# Designing a minibinder against a Patescibacteria inorganic diphosphatase

The target is an inorganic diphosphatase from the Patescibacteria group, a type of enzyme that hydrolyses pyrophosphate.

Target sequence: MKAIIEIPKGDNRRRHIKYDKSGFIDLGLIKDTIPVNDGIMPVHYGFIPETLNEKEGDEVDVLILSDRKLNVGQEIEINPIALIRREDEDDKIVATDETRQSIKKWDDIMESEKILIKNFFSHHHKFLAIEDSDNAREYVENSQTVF

The binder has 70 residues and starts as: QPLDIKVSFDGRTYVVRTLKDQRRVFDEVMAQRPKVLDANINGERFIATSPSEMVHVLGLIRKKLEIAEQ

Folding the sequences together gives this model.
């Protein structure tokens, strides 16, 4: 499945990609809302197009484990490996690309990276569960935008 | 800077001042299934003609309101 990058790993700014792909809207420093890791995004972060998280009111979010240098607005092929359930229902897909094929589940991720992800993405709201790749894929399939 | 947000569809215009307003508009869009959504955010105009475009524009509005209400 495909994802679009909003905030590359190592970046410090929140963005919203324009739908016509003409650019992006800068929403300010991550540090102003998430001071963890000095407001630096610890993984590639984006969304899965043509999905809807009805409770959150926007697209399904995804954390992408990749050794590639990725750019804002870049489209990438991903494989879901986990689903993070959050108490506010802003649930996150965890996925890999071709550079991280050995990672098949959450527990395959390096411990230091798991700690960073948990600390960063649970700053405002707690993780309720981390579910497997089958649940992650089913979550995306059940989240397709339908009017 | 104060937010000036207006959303129009199906011949109606909604003034969006709060996250509750944004959620009401989101729910109306999901229920009415309009063919065109016209949003103005601080003078910048966004025209959405598909469900995915509408979700994306409404998501931008929500994010801006979240930041403003911090």
């Amino acid at each position: 499945m495909k994802a679009i990058i909003e905030i590359p790993k190592g970046d410090n700014r929140r963005r919203h990609i324009k739908y016509d792909k003409s650019g992006f809207i800068d929403l300010g420093l991550i540090k102003d809302t998430i001071p963890v890791n000095d407001g630096i995004m610890p993984v590639h972060y984006g969304f899965i197009p043509e999905t809807l998280n009805e409770k959150e009111g926007d697209e399904v979010d995804v954390l992408i484990l990749s050794d590639r240098k990725l750019n804002v607005g870049q489209e990438i092929e991903i494989n879901p490996i986990a689903l993070i359930r959050r108490e506010d229902e802003d649930d996150k897909i965890v996925a890999t690309d071709e550079t991280r094929q050995s990672i098949k589940k959450w527990d395959d991720i390096m411990e230091s990276e798991k700690i960073l992800i948990k600390n960063f993405f649970s700053h405002h709201h707690k993780f309720l569960a981390i579910e497997d790749s089958d649940n992650a894929r089913e979550y995306v399939e059940n989240s397709q935008t339908v009017f | 800077q104060p937010l000036d947000i207006k959303v129009s569809f199906d011949g109606r215009t909604y003034v969006v001042r709060t996250l509750k307003d944004q959620r009401r508009v989101f729910d109306e869009v999901m229920a009415q299934r309009p063919k065109v959504l016209d949003a103005n955010i601080n003078g910048e105009r966004f025209i959405a003609t598909s469900p995915s475009e509408m979700v994306h524009v409404l998501g931008l509005i929500r994010k801006k309101l979240e930041i403003a209400e911090q």

The site combines a strand surface around target H16, I25 and L27, an acid-rich loop from E50 to E59, and the terminal F147. The binder's second helix lies across it, flanked by its first helix and fourth strand. All structures and effects here come from computation and interface scoring, not experiment. Each variant is compared with the incumbent, the best design so far.

## The acidic loop and the strand surface

The first variant changes Q to R at position 22, in the binder's first helix, and predicted binding is much stronger. The glutamine has no steady partner, whereas arginine lies against target G57 and hydrogen-bonds to the backbone of target E56 and G57. A long, cationic donor plausibly suits this loop's carbonyls and negative charge. Binder R62 gives up some contact with E56, but this variant becomes the incumbent.

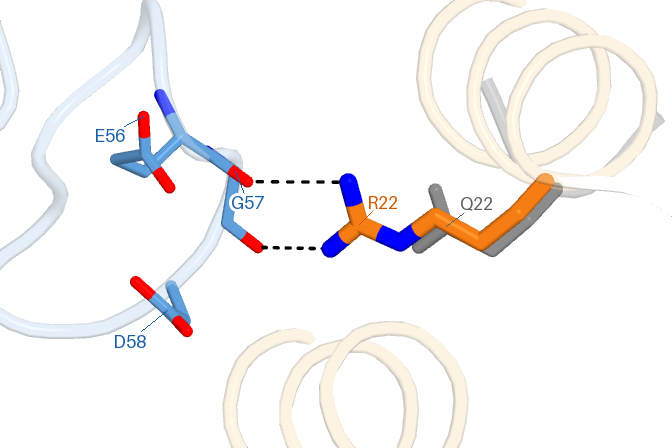
Q to R at position 22 near target E56, G57 and D58, with the old side chain gray, the new one orange and target residues blue. In every panel, a dashed line is a polar contact in that particular model; the text goes by what most predictions agree on, which may be fewer bonds.

With H to Y at position 56, in the second helix, the modelled interaction gets weaker. The histidine hydrogen-bonds to target H16, E59 and the I17 backbone, while nestling against Y19 and F47. Tyrosine keeps the main-chain bond to H16 but loses the side-chain bonds and the F47 contact, probably because its larger ring cannot reproduce the imidazole's geometry.

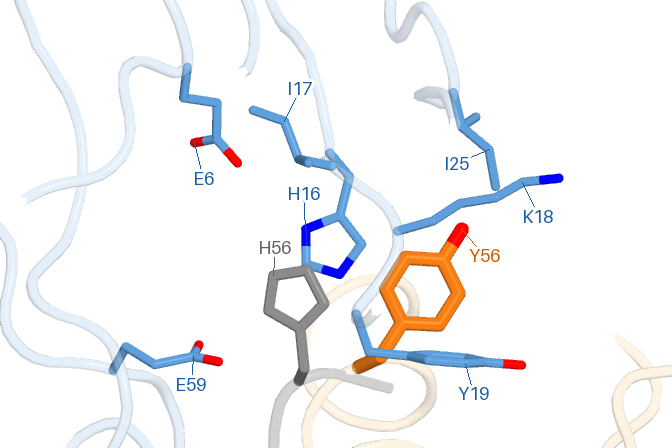
H to Y at position 56, with target H16, I17, Y19 and E59.

Changing R to W at position 22 is predicted to diminish binding. Tryptophan still covers target G57 but makes neither backbone hydrogen bond, suggesting that bulk alone is not enough here.

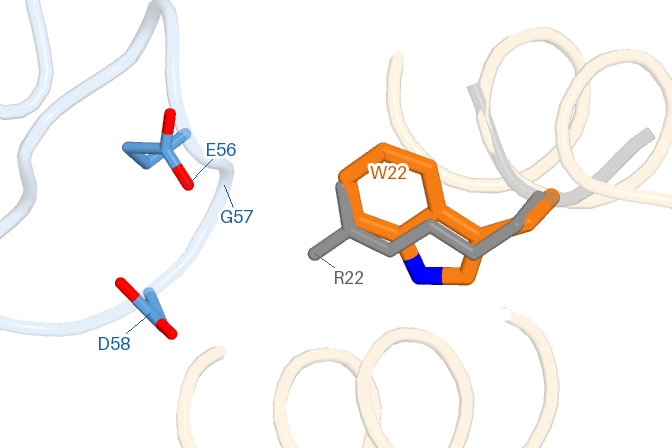
R to W at position 22, beside target E56, G57 and D58.

E to Q at position 44, on the fourth strand, leaves predicted binding essentially unchanged. The salt bridge to target K18 dwindles to a glancing contact, so that ion pair seems to contribute little. The incumbent stays.

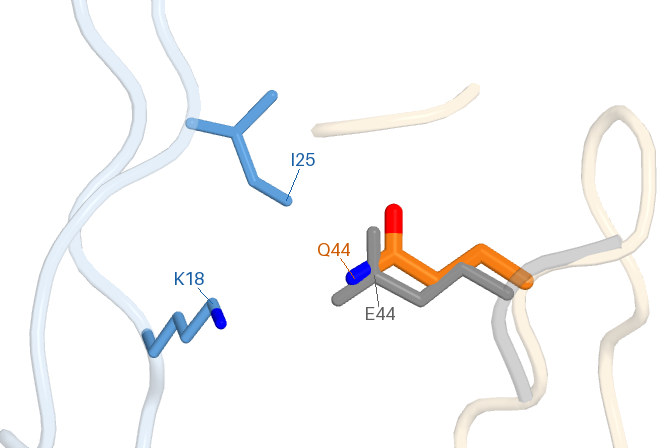
E to Q at position 44, with target K18 and I25.

The next variant pairs H to K at position 56 with Q to N at position 70, and is far inferior by the score. Lysine forms salt bridges with target E6 and E59 but lacks the histidine's side-chain hydrogen bonds to H16 and I17. At the binder's tail, the shorter asparagine hardly reaches target T33. I suspect position 56, although the two mutations are not separated.

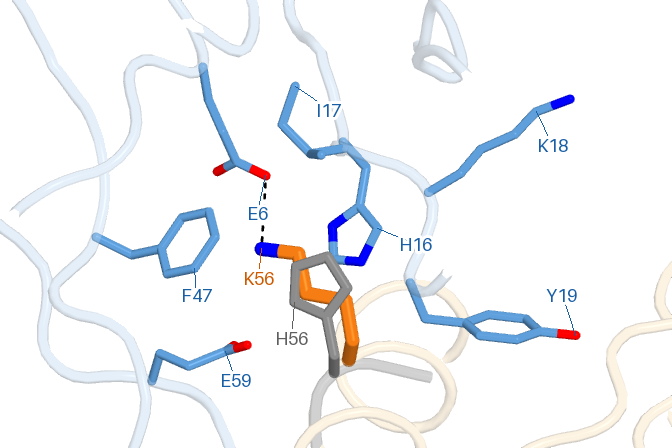
H to K at position 56, among target E6, H16, I17, F47 and E59.

Combining R to Y at position 22 with I to L at position 67 makes the modelled interaction much weaker. Tyrosine keeps a hydrogen bond to the target G57 backbone but loses the one to E56, along with the charge. Leucine, in the second helix, meets target L27 as isoleucine does. The visible loss is at position 22, though either mutation could contribute.

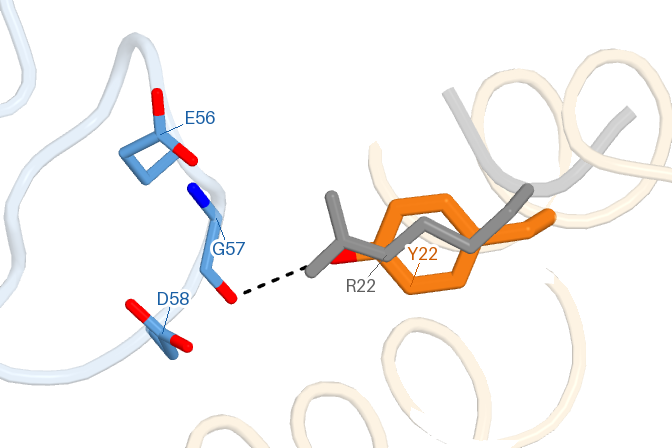
R to Y at position 22, beside target E56, G57 and D58.

## The tail and the fourth strand

Predicted binding holds level with Q to H at position 70. Both side chains rest on target T33, so the interface hardly changes, and glutamine stays.

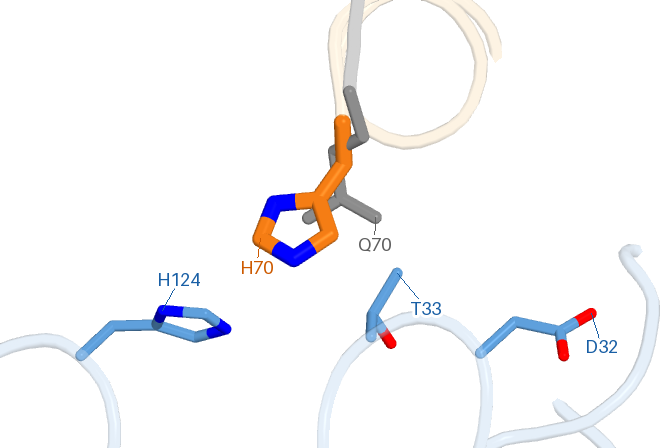
Q to H at position 70, near target D32, T33 and H124.

F to Y at position 46, on the fourth strand, also makes no real difference by the score. Either ring leans on target I25, and the added hydroxyl finds no target partner. Phenylalanine is retained.

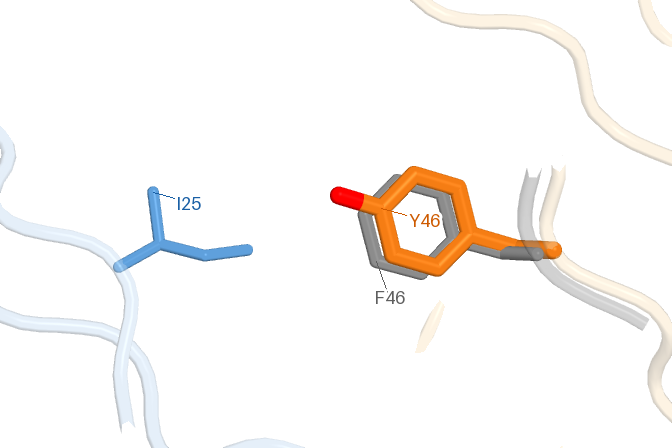
F to Y at position 46, against target I25.

## Target contacts along the two helices

With H to L at position 56, predicted binding is much weaker. The model no longer places the binder reliably, so there are no new contacts to read. Leucine cannot make the histidine's side-chain hydrogen bonds, which fits the view that this spot needs precisely positioned polar atoms.

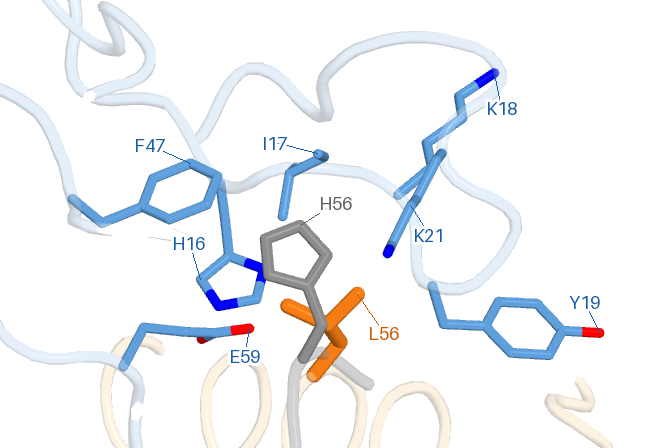
H to L at position 56, with target H16, Y19, F47 and E59.

R to E at position 23, in the first helix, is predicted to diminish binding sharply. Arginine donates a hydrogen bond to the backbone of target K55, while glutamate makes no lasting contact. A carboxylate cannot donate that bond and is probably repelled by the loop's acids.

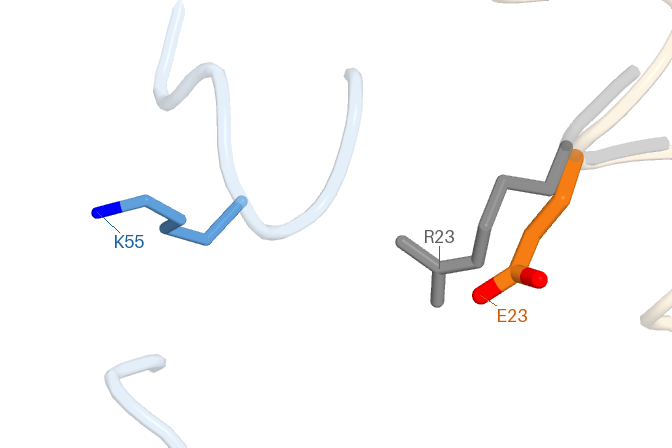
R to E at position 23, near target K55.

The modelled interaction gets much weaker with L to M at position 60, in the second helix. Both residues sit against target H16 and I25, and contacts shuffle around target Y19, which does not explain so large a drop. Leucine's branched shape may simply fit better than flexible methionine.

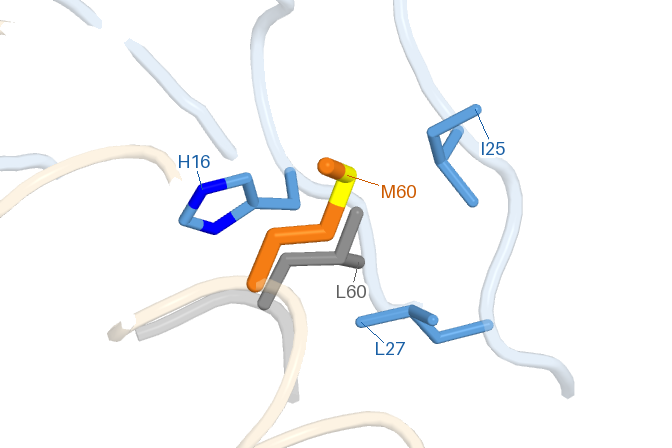
L to M at position 60, with target H16, I25 and L27.

A variant carrying L to V at position 60 and K to R at position 64 is far inferior by the score. The original residues cover target H16, I25 and L27, but this variant has no dependable docked structure. Valine is shorter than leucine and less comfortable in a helix, yet the arginine may share the blame.

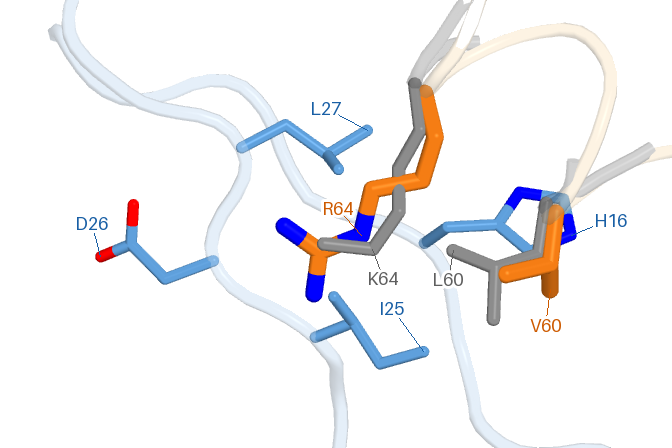
L to V at position 60 and K to R at position 64, near target H16, I25 and L27.

For V to R at position 55, predicted binding is much weaker. This second-helix valine tucks against target L52, D58 and E59, and with arginine the binder's placement becomes uncertain. Despite the neighbouring acids, there is probably too little room for a long, charged side chain.

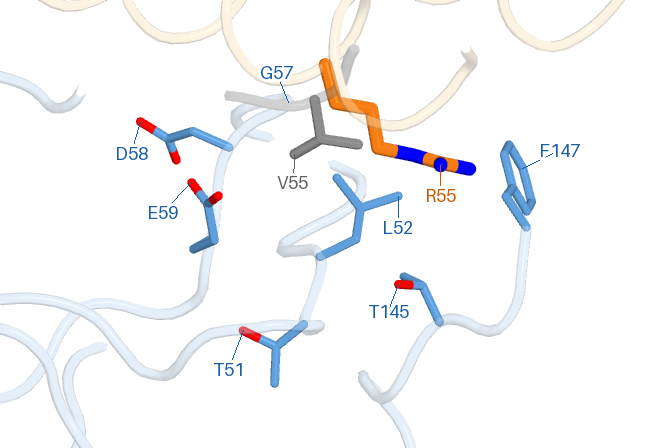
V to R at position 55, among target L52, D58, E59 and F147.

## From the fourth strand to the acidic loop

F to W at position 46 leaves the modelled interaction about where it is. The indole keeps target I25 and also reaches K18 and Y19, but the extra surface brings no clear return. The position appears tolerant of different aromatics, and phenylalanine stays.

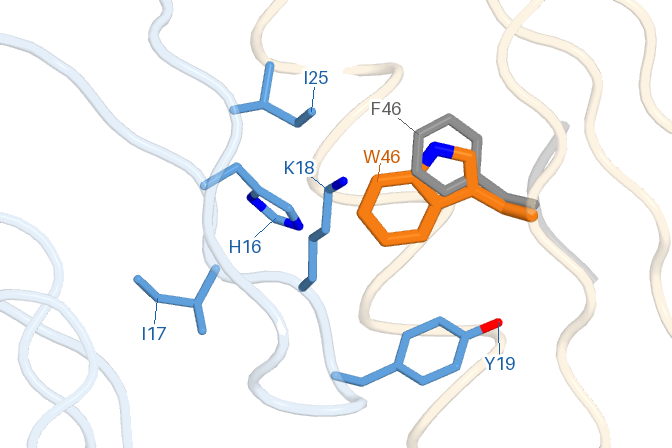
F to W at position 46, with target K18, Y19 and I25.

R to K at position 62, in the second helix, is predicted to boost binding. Both residues form salt bridges with target E56 and D58, so the contacts do not account for the gain. Perhaps the smaller ammonium group fits more easily on a loop shared with binder R22. This variant is the new incumbent.

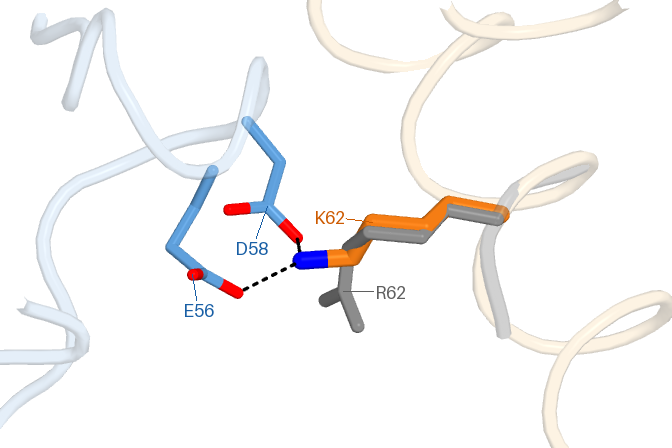
R to K at position 62, with target E56 and D58.

The next variant, M to K at position 30 with K to L at position 64, is superior by the score. In the first helix, lysine gives up methionine's contact with target L52 but stays against F147 and adds a salt bridge to E54. In the second, leucine replaces a charged residue on the hydrophobic target L27. Both make chemical sense, neither is tested alone, and both are carried forward.

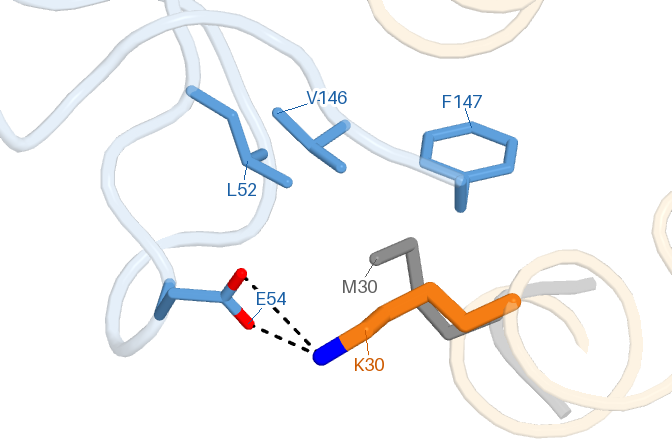
M to K at position 30, near target L52, E54 and F147.

## Along the second helix

E to K at position 66 gives no appreciable change in predicted binding. A like-charge encounter with target E56 becomes a salt bridge, which looks attractive, but solvent exposure may blunt its value. The incumbent keeps glutamate.

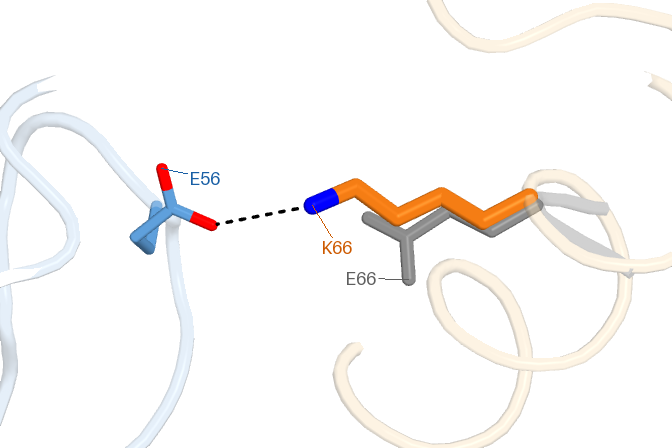
E to K at position 66, beside target E56.

When S to L at position 52 accompanies E to K at position 66, the modelled interaction gets stronger. Serine touches only target E50, whereas leucine spans Y19, E50 and V146, and lysine again pairs with target E56. Since the lysine alone is neutral, the leucine's broader packing probably supplies the gain, though the two may cooperate. Both enter the incumbent.

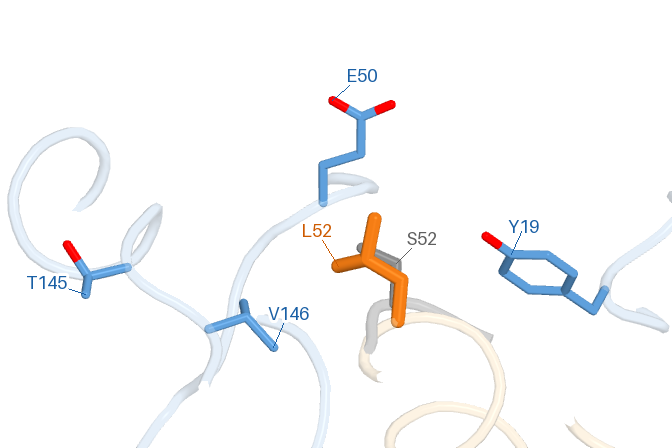
S to L at position 52, with target Y19, E50 and V146.

With K to I at position 63, predicted binding is weaker. Lysine forms a salt bridge with target E6, hydrogen-bonds to H16 and the R15 backbone, and lies along L27. Isoleucine keeps only the L27 contact, and binder I67 loses its own touch there. The position seems to need both the aliphatic stem and the charged tip, so lysine stays.

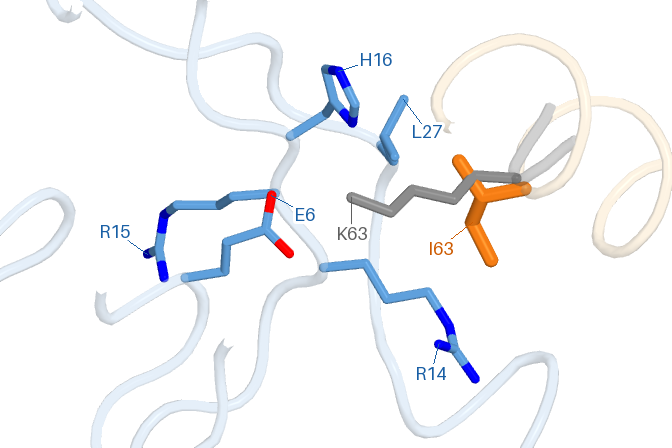
K to I at position 63, among target E6, R15, H16 and L27.

## What the target asks of a binder

The best design carries Q to R at position 22, M to K at 30, S to L at 52, R to K at 62, K to L at 64 and E to K at 66. Its interface is confidently modelled, and its predicted binding is much stronger than the starting design's.

Final sequence: QPLDIKVSFDGRTYVVRTLKDRRRVFDEVKAQRPKVLDANINGERFIATSPLEMVHVLGLIKKLLKIAEQ

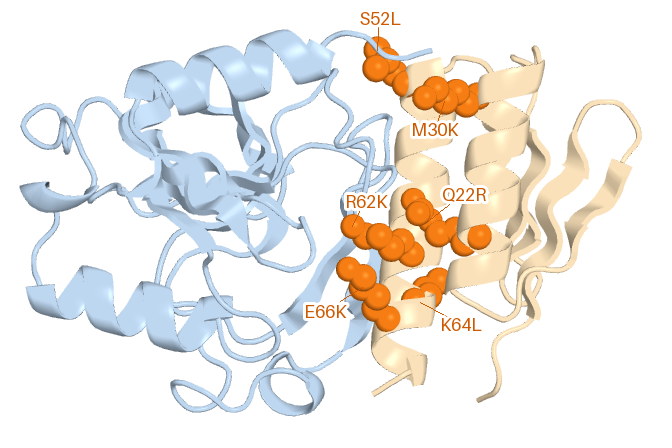
The final complex, with the target pale blue, the binder pale orange and side chains that differ from the start as orange spheres.

The predictions favor a closely fitted second helix: binder H56 hydrogen-bonding among target H16, I17 and E59, a compact V55, a branched L60 over target I25, and K63 reaching target E6. Toward the acidic loop they favor cationic donors, particularly binder R22, R23 and K62, with K30 supported only as part of a pair and K66 neutral alone. Leucines at binder positions 52 and 64 suit the nonpolar patches at target Y19/V146 and L27, though each arrives with a second mutation. Binder positions 44, 46 and 70 tolerate the substitutions tried.

The predictions argue against replacing binder H56 or L60, putting aromatics at 22 or an acid at 23, forcing a long charged residue into 55, or removing the charge at 63.